# Tuning a minibinder against a DUF7344 protein

The target was a DUF7344 domain-containing protein from Halobacteriales.

Target sequence: MSQTTSRTTDDGRTVIDLSADERHELLAAQRRRVALAVLAERAAPTELDDLARAVAAREGEDPPAEAVERLAVSLHHVHLPRMDELGVVDYDPSANRVDTVRALATA

Starting binder sequence: MITIYRYKGVIAVIIMKEKKGIVDVEIILRLSSGEILRLHYYFILGENIPDLLLYRKMKNEEKKLDFVVELFRDYGVPVSKEELEVEVISNN

This is the structural model for those sequences.
Amino acid sequence: MSQTTSRTTDDGRTVIDLSADERHELLAAQRRRVALAVLAERAAPTELDDLARAVAAREGEDPPAEAVERLAVSLHHVHLPRMDELGVVDYDPSANRVDTVRALATA
Amino acid sequence: MITIYRYKGVIAVIIMKEKKGIVDVEIILRLSSGEILRLHYYFILGENIPDLLLYRKMKNEEKKLDFVVELFRDYGVPVSKEELEVEVISNN
């Protein structure tokens, strides 16, 4: 039985309410915090390569292609799957695409 | 193949198995807080570029070490590759 009331932000994202432990786990990795900020600024769906470029740009000016490539690998294999498991994103690993991004509850 | 990486109280274990073009990668990260992250990837080698890149990294010890350094840094553990203790365990 669900105890959560579905809410939507002004930009159309569904709100998700994570436990304190889940929120801590989500935000434990710096790369996930940056990725969430980037995804919040973009309309879904978001391609992995576009996400990787945006995150890399956030971390440095004019990032080299190699840095973008390394970031795409870690997002694809480490970070996006965990964010998907926690329900914050819907990530399609076969299509390399984030299909849905949810907002964290503020209260 | 199992590789264990250690730095102070932090441990990363990468377990990689490969059979008939199927790659199975498990990554276990235990932080000094005791928090454990478990990631498990199962993919068919083909046209997916991030999958191919991960596979190539896991087959090259230097690139594998670079991947682990980045993973530690993402979780707030600023380590250089020279500071990691590495142990390789071979499975039959």

All structures and binding effects described here were computed, and none has been checked by experiment.

## 1. Proline 50 to serine

Changing proline 50 to serine in the binder's first helix was predicted to impair binding. Pro50 had rested against the target's Leu48, His76 and Asn96, with its backbone hydrogen-bonded to His77. The mutant could not be placed reliably on the target, perhaps because serine lacks both the rigidity and the nonpolar surface of the proline ring. The starting design remained the incumbent, the best design so far.

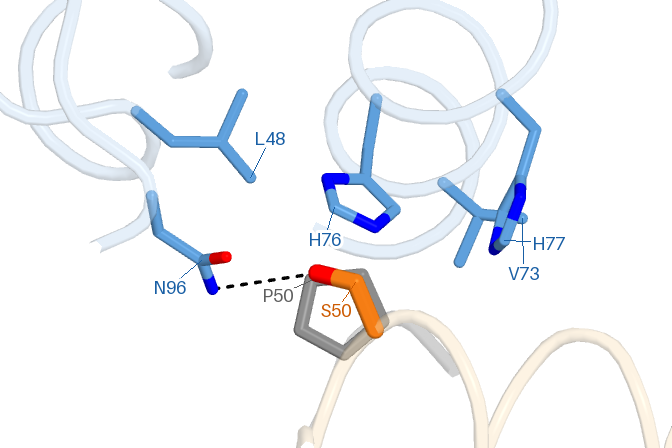
Proline 50 to serine, with the old side chain in gray, the new one in orange, and target residues including Leu48, His76, His77 and Asn96 in blue. Only one of the repeated predictions is pictured each time, with dashes for its possible hydrogen bonds; the discussion ignores those that don't recur across predictions.

## 2. Phenylalanine 43 to tyrosine and leucine 54 to isoleucine

Together, phenylalanine 43 to tyrosine and leucine 54 to isoleucine were computed to be unfavorable. Phe43, on the binder's fourth strand, and Leu54, on its first helix, had both touched target His77, and Leu54 had also met target Val73. No dependable binding arrangement emerged. An extra hydroxyl or a shifted branch can disturb close packing, but which mattered was unclear, and neither mutation was kept.

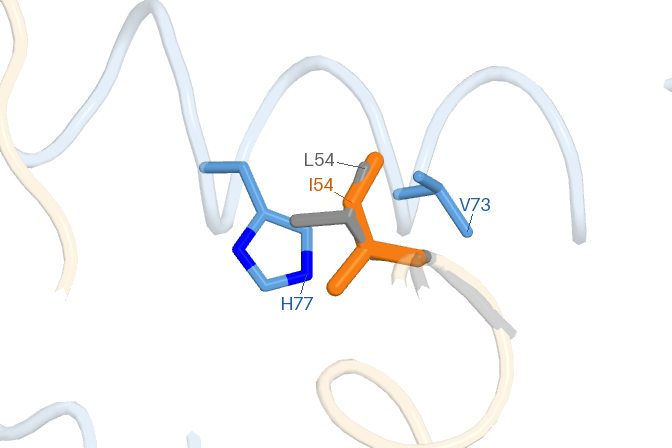
Leucine 54 to isoleucine beside target Val73 and His77.

## 3. Tyrosine 41 to arginine

Tyrosine 41 to arginine, on the fourth strand, was predicted to improve binding greatly. The tyrosine had leaned on target His77 and hydrogen-bonded to the backbone of His77 and Val78. Arginine also lay against His77 and hydrogen-bonded to it, while reaching target Pro81 as well. Its long, flexible chain, tipped with hydrogen-bond donors, may have followed this surface better than a stiff ring. This mutant became the incumbent.

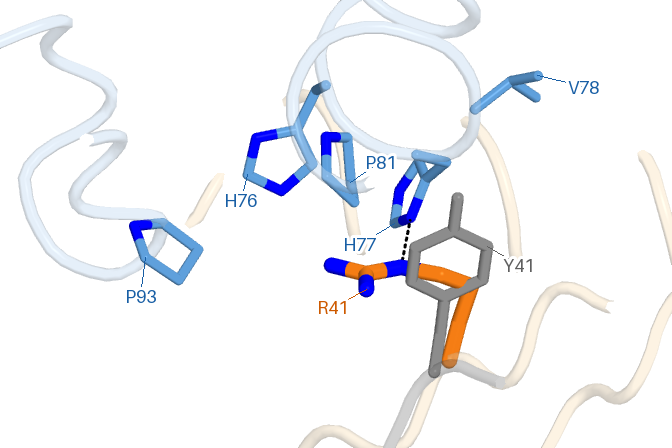
Tyrosine 41 to arginine near target His77, Val78 and Pro81.

## 4. Leucine 39 to lysine and aspartate 51 to glutamate

Pairing leucine 39 to lysine with aspartate 51 to glutamate was predicted to be very harmful. Leu39 on the fourth strand had covered target Val78, while Asp51 on the first helix had hydrogen-bonded to target His76 and His77. The mutant's placement was uncertain, and it was dropped. Lysine may have put a charge against a nonpolar patch, or the longer glutamate may have overshot the histidines.

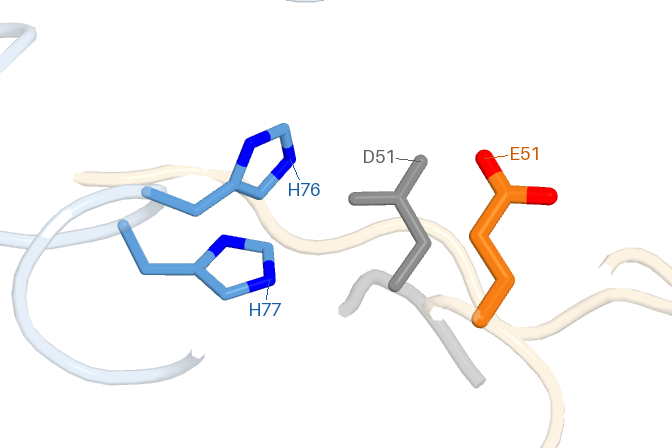
Aspartate 51 to glutamate, overlaid on the incumbent's pose, with target His76 and His77.

## 5. Leucine 54 to tyrosine and glutamate 70 to aspartate

Leucine 54 to tyrosine with glutamate 70 to aspartate was computed to be about neutral. Tyr54 retained the leucine's contacts with target Val73 and His77. On the second helix, the shortened acid switched its salt bridge from target Arg31 to target Arg70. Meanwhile, target His77 lost its packing with binder Arg41 and its hydrogen bond to the backbone of binder Pro50. With no net gain, the incumbent stayed.

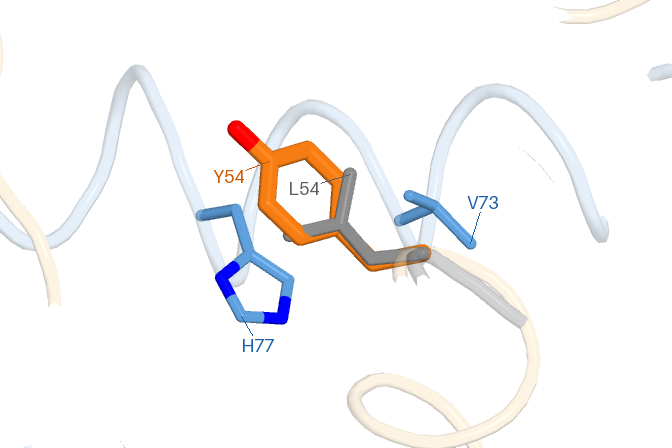
Leucine 54 to tyrosine beside target Val73 and His77.

## 6. Arginine 38 to glutamate and lysine 57 to tryptophan

The mutant combining arginine 38 to glutamate and lysine 57 to tryptophan was predicted to bind about as well as the incumbent. Arg38 on the fourth strand had only grazed target Arg82, and glutamate found no lasting partner. On the first helix, Trp57 preserved the lysine's contact with target Val73 and extended to target Arg70. The broader contact brought no evident benefit in this pair, which was set aside.

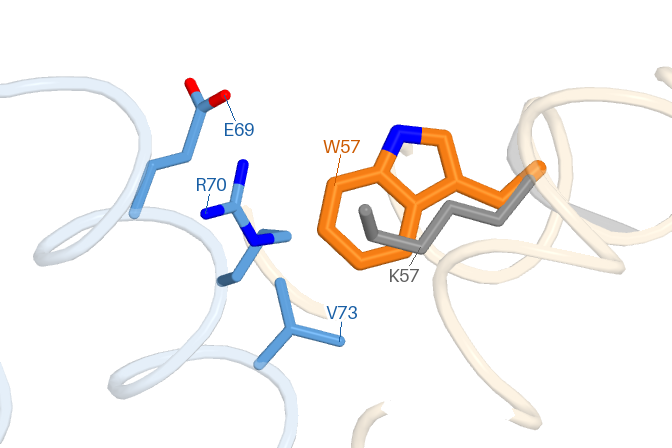
Lysine 57 to tryptophan near target Glu69, Arg70 and Val73.

## 7. Leucine 54 to methionine and tyrosine 75 to tryptophan

Introducing leucine 54 to methionine and tyrosine 75 to tryptophan was predicted to impair binding severely. Leu54 had lain against target Val73 and His77. Tyr75, on the second helix, had sat over target Ala28 and Ala29 and hydrogen-bonded to Arg32. The mutant gave no trustworthy complex and was discarded. Tryptophan may have been too bulky for the site by the alanines, although methionine could also have contributed.

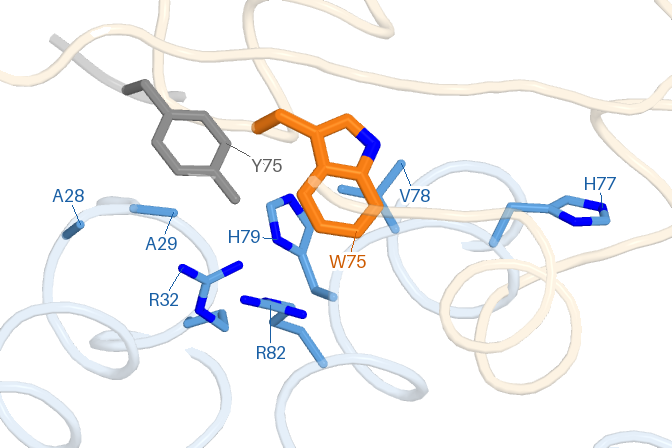
Tyrosine 75 to tryptophan, overlaid on the incumbent's pose, near target Ala28, Ala29 and Arg32.

## 8. Phenylalanine 43 to threonine and proline 50 to lysine

Phenylalanine 43 to threonine plus proline 50 to lysine was computed to be strongly unfavorable. Threonine lost the ring's contact with target His77. Lys50 retained the proline's contacts with target Leu48, His76 and His77 and added a salt bridge to Asp49, but binder Glu35 now lay near the similarly charged target Glu25. The new ion pair apparently could not offset the other changes, and the incumbent stood.

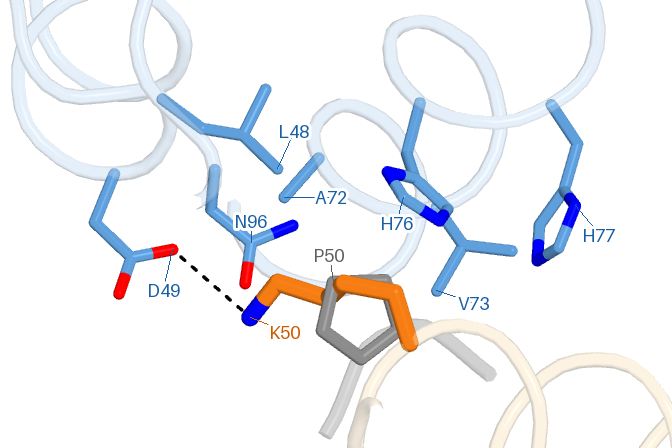
Proline 50 to lysine among target Leu48, Asp49, His76 and His77.

## 9. Leucine 39 to tyrosine

On its own, leucine 39 to tyrosine was predicted to be harmless but no real help. The ring rested on target Val78, as the leucine had. This suggested that the position had room for a larger side chain that still offered the valine a nonpolar face. The incumbent kept its leucine.

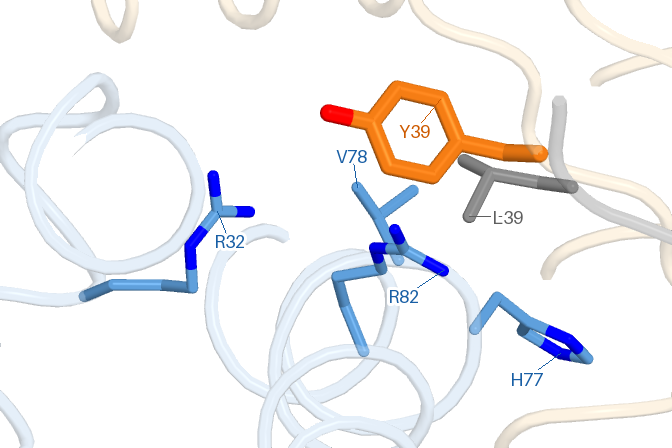
Leucine 39 to tyrosine near target Arg32, His77, Val78 and Arg82.

## 10. Proline 50 to threonine and aspartate 74 to alanine

Combining proline 50 to threonine with aspartate 74 to alanine was predicted to be highly harmful. From the second helix, Asp74 had nestled against target Arg31 and His79, forming a salt bridge with the former and a hydrogen bond with the latter. Alanine's methyl group can form neither, and threonine removed the proline ring from target Leu48 and His76. Either loss might explain why the mutant had no convincing placement. It was not retained.

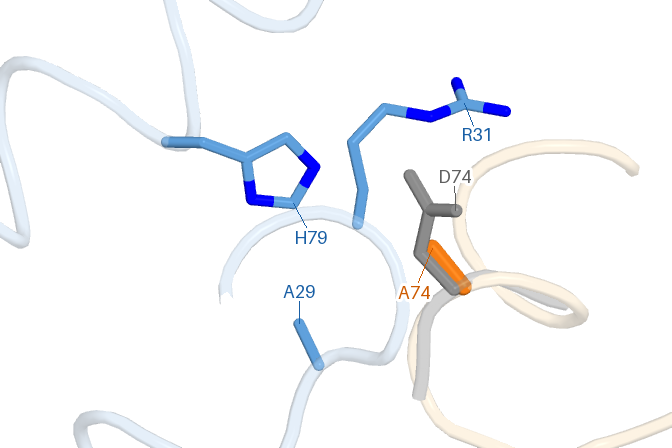
Aspartate 74 to alanine, overlaid on the incumbent's pose, with target Ala29, Arg31 and His79.

## 11. Arginine 41 to asparagine and aspartate 74 to tyrosine

Arginine 41 to asparagine, made alongside aspartate 74 to tyrosine, was predicted to impair binding sharply. The modeled complex was too uncertain to supply new contacts. Asparagine was probably too short to span target His77 and Pro81 as arginine had, while tyrosine put a large neutral ring where a small acid had engaged target Arg31 and His79. Their costs could not be separated, and both were rejected.

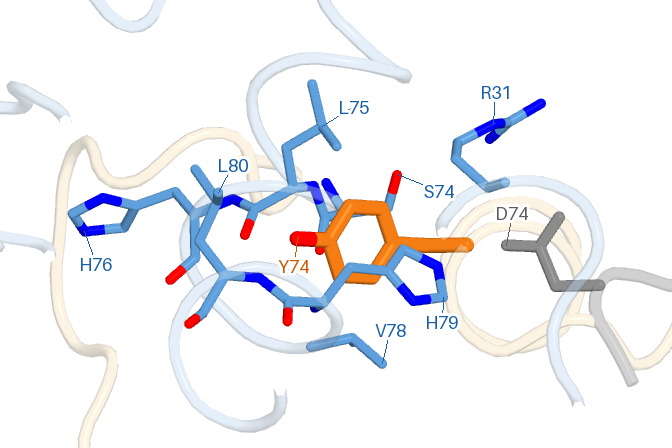
Aspartate 74 to tyrosine, overlaid on the incumbent's pose, near target Arg31, Val78 and His79.

## 12. Asparagine 48 to tyrosine and phenylalanine 67 to valine

The pair asparagine 48 to tyrosine and phenylalanine 67 to valine was computed to be very unfavorable. From a binder loop, Asn48 had hydrogen-bonded to target Asn96 and the backbone of Pro93. Phe67 on the second helix had contacted target Val78. The mutant found no clear seat on the target, possibly because tyrosine could not mimic the compact amide or valine lacked the ring's reach. The incumbent was unchanged.

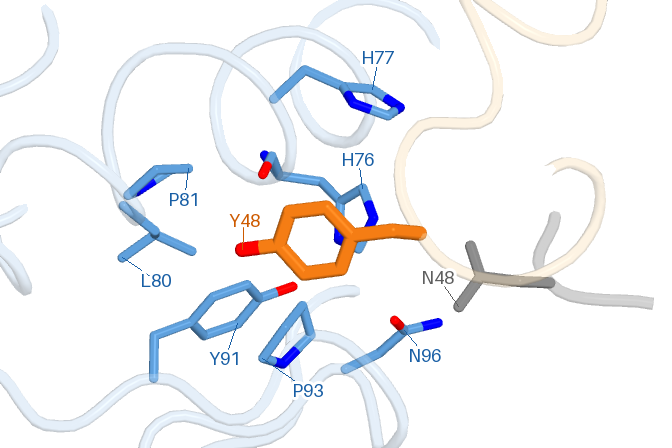
Asparagine 48 to tyrosine, overlaid on the incumbent's pose, near target His76, Pro93 and Asn96.

## 13. Glutamate 70 to aspartate and tyrosine 75 to phenylalanine

Glutamate 70 to aspartate and tyrosine 75 to phenylalanine were jointly predicted to be harmless, with no clear gain. Binder Asp70 again paired with target Arg70 instead of Arg31. Phe75 gave up the hydrogen bond to target Arg32 but stayed on Ala28 and Ala29 and also touched His79. The tyrosine's hydroxyl therefore seemed dispensable in this setting. Neither mutation was carried forward from this mutant.

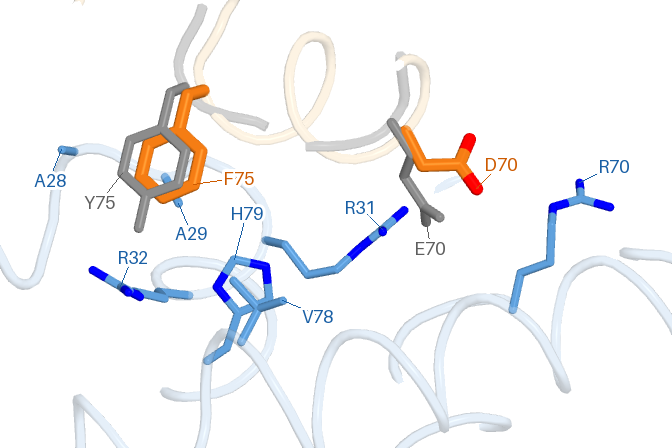
Tyrosine 75 to phenylalanine and glutamate 70 to aspartate, with target Ala28, Ala29, Arg31, Arg32, Arg70 and His79.

## 14. Leucine 53 to isoleucine

Changing leucine 53 to isoleucine in the first helix left predicted binding essentially unchanged. Both isomers lay against target Glu69 and Val73, although binder Lys57 lost contact with that valine in the mutant. The site appeared to accept either nonpolar shape, and the incumbent remained in place.

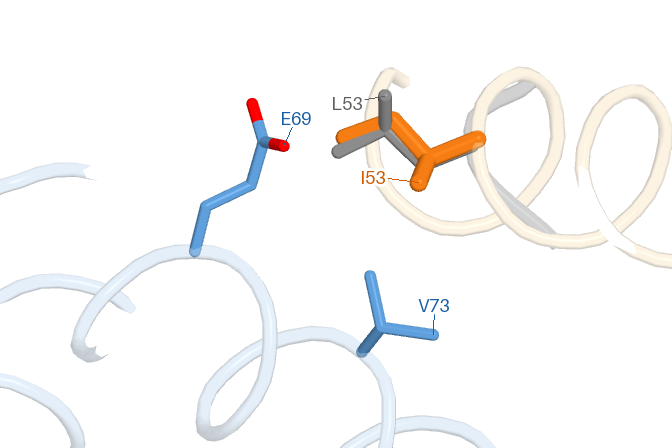
Leucine 53 to isoleucine beside target Glu69 and Val73.

## 15. Glutamate 35 to phenylalanine and aspartate 74 to glycine

Glutamate 35 to phenylalanine with aspartate 74 to glycine was predicted to be severely harmful. In the incumbent, Glu35 on the fourth strand only brushed target His24, whereas Asp74 engaged target Gln30, Arg31 and His79. The mutant could not be positioned with confidence and was dropped. Glycine, which removes the acid and tends to loosen helices, was the likelier cause, though it was not tested alone.

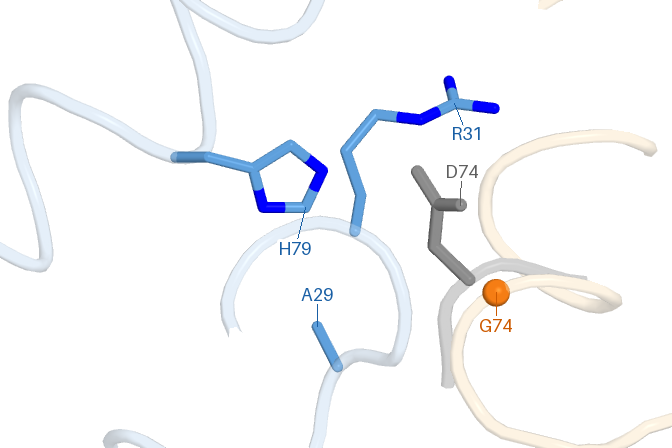
Aspartate 74 to glycine, overlaid on the incumbent's pose, with target Ala29, Arg31 and His79.

## 16. Asparagine 48 to serine and phenylalanine 67 to leucine

Made together, asparagine 48 to serine and phenylalanine 67 to leucine were computed to be highly unfavorable. Ser48 lost the hydrogen bonds to target Pro93 and Asn96 and scarcely reached His76. Leu67 left target Val78 and only skimmed Arg70 and Val73, while binder Asp51 lost its bond to target His76. New contacts, from binder Leu39 to target His77 and from binder Lys57 to target Glu69 and Arg70, apparently could not compensate. The incumbent held.

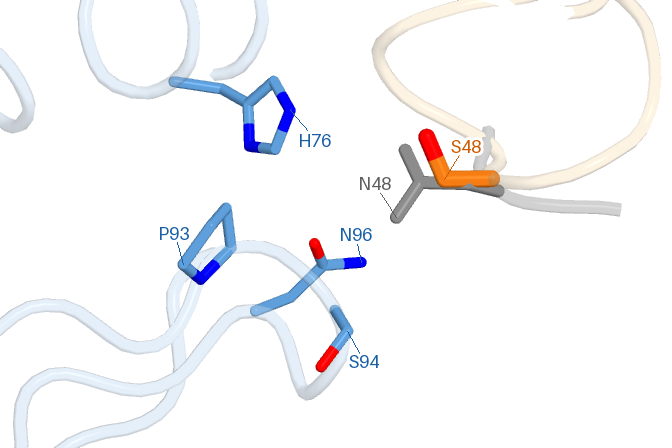
Asparagine 48 to serine near target His76, Pro93, Ser94 and Asn96.

## 17. Leucine 54 to tyrosine and lysine 57 to isoleucine

Leucine 54 to tyrosine, this time with lysine 57 to isoleucine, was predicted to be helpful. The partners stayed the same: target Val73 and His77 for Tyr54, and target Val73 for Ile57. Binder Pro50 even lost its backbone bond to target His77, and binder Asp74 its packing with target His79, so the contacts did not explain the gain. Sitting a helical turn apart, the new side chains may together have covered the valine more snugly. The mutant became the incumbent, carrying Arg41 with it.

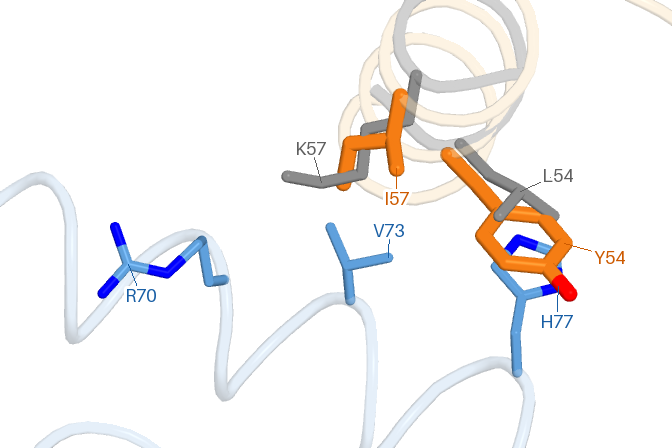
Leucine 54 to tyrosine and lysine 57 to isoleucine, with target Arg70, Val73 and His77.

## 18. Leucine 39 to tyrosine and glutamate 70 to aspartate

Adding leucine 39 to tyrosine and glutamate 70 to aspartate was predicted to improve binding. Tyr39 stayed on target Val78. The incumbent's Glu70 already formed salt bridges with target Arg31 and Arg70, and aspartate kept both while also packing against these arginines. Binder Asp66 and Phe67 gained contact with target Arg70 too, so the shorter acid may have let the second helix settle closer.

Both mutations had appeared in neutral mutants, which suggested that the benefit depended on their pairing or on the altered first helix. This mutant took over as the incumbent.

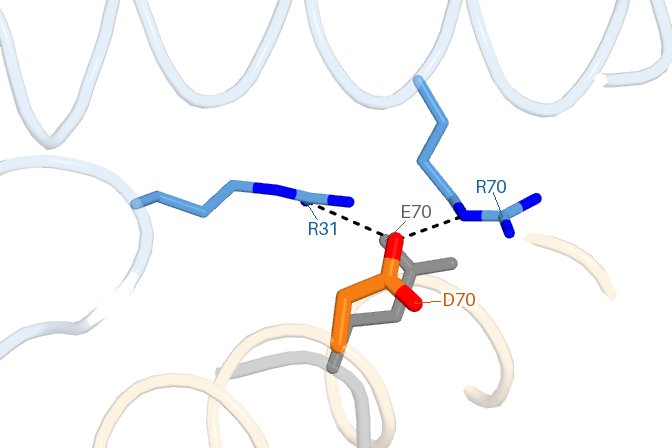
Glutamate 70 to aspartate beside target Arg31 and Arg70.

## 19. Phenylalanine 67 to tyrosine and tyrosine 75 to leucine

Phenylalanine 67 to tyrosine together with tyrosine 75 to leucine was predicted to impair binding greatly. Phe67 had touched target Arg70, Ser74 and Val78, whereas Tyr67 met target Val73 and Ser74. Leu75 remained on target Ala28 and Ala29 without the hydrogen bond to Arg32, and binder Asp70 no longer packed against target Arg70. Because phenylalanine at position 75 had been tolerated without that bond, the missing ring there or the shifted ring at 67 seemed a likelier cause. Neither mutation was kept.

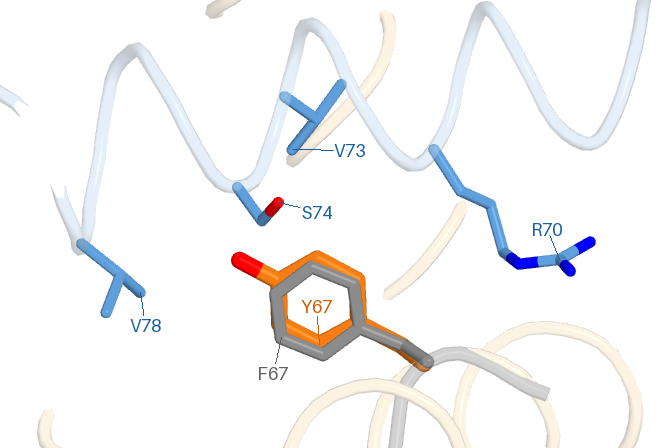
Phenylalanine 67 to tyrosine near target Arg70, Val73, Ser74 and Val78.

## The resulting design

The best design was mutant 18, which was predicted to bind far better than the start and had a confidently modeled interface. It carried leucine 39 to tyrosine, tyrosine 41 to arginine, leucine 54 to tyrosine, lysine 57 to isoleucine and glutamate 70 to aspartate.

Final binder sequence: MITIYRYKGVIAVIIMKEKKGIVDVEIILRLSSGEILRYHRYFILGENIPDLLYYRIMKNEEKKLDFVVDLFRDYGVPVSKEELEVEVISNN

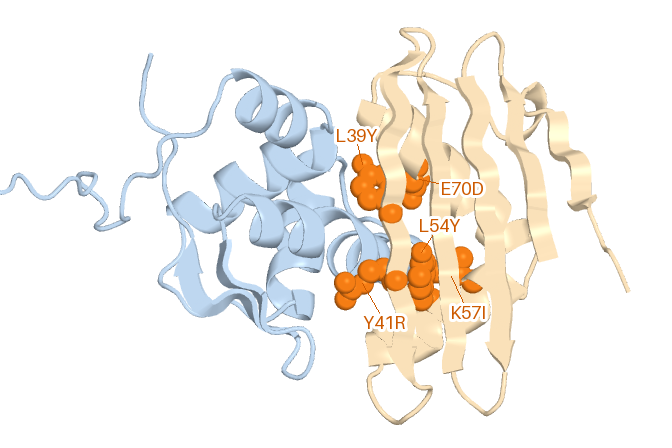
The whole final complex, with the target in pale blue, the binder in pale orange and the side chains that differ from the start as orange spheres.

## What this target wants from a binder

The predictions favored close, largely nonpolar packing around target Val73, His77 and Val78. The binder supplied it with rings at positions 39, 43, 54 and 67 and aliphatic side chains at 53 and 57. Arginine at 41, reaching across target His77 and Pro81, gave the only gain traceable to a single mutation.

Around that center, the models preferred compact side chains: binder Asn48 for hydrogen bonds to the target loop bearing Pro93, binder Pro50 against target Leu48 and His76, and binder Asp51 for target His76 and His77. On the second helix, they favored aspartates at 70 and 74 facing target Arg31, Arg70 and His79, and tyrosine or phenylalanine at 75 over target Ala28 and Ala29.

The predictions argued against replacing binder Phe43, Asn48, Pro50, Phe67 or Asp74, since every mutant that did so fared worse. They also cautioned against lysine at 39, glutamate at 51, isoleucine or methionine at 54, and tryptophan or leucine at 75. Apart from serine at 50, these warnings all came from paired mutations, so individual blame remained uncertain. Overall, the models favored preserving the hydrogen-bonding anchors at 48, 51 and 74 while refining the packing between them.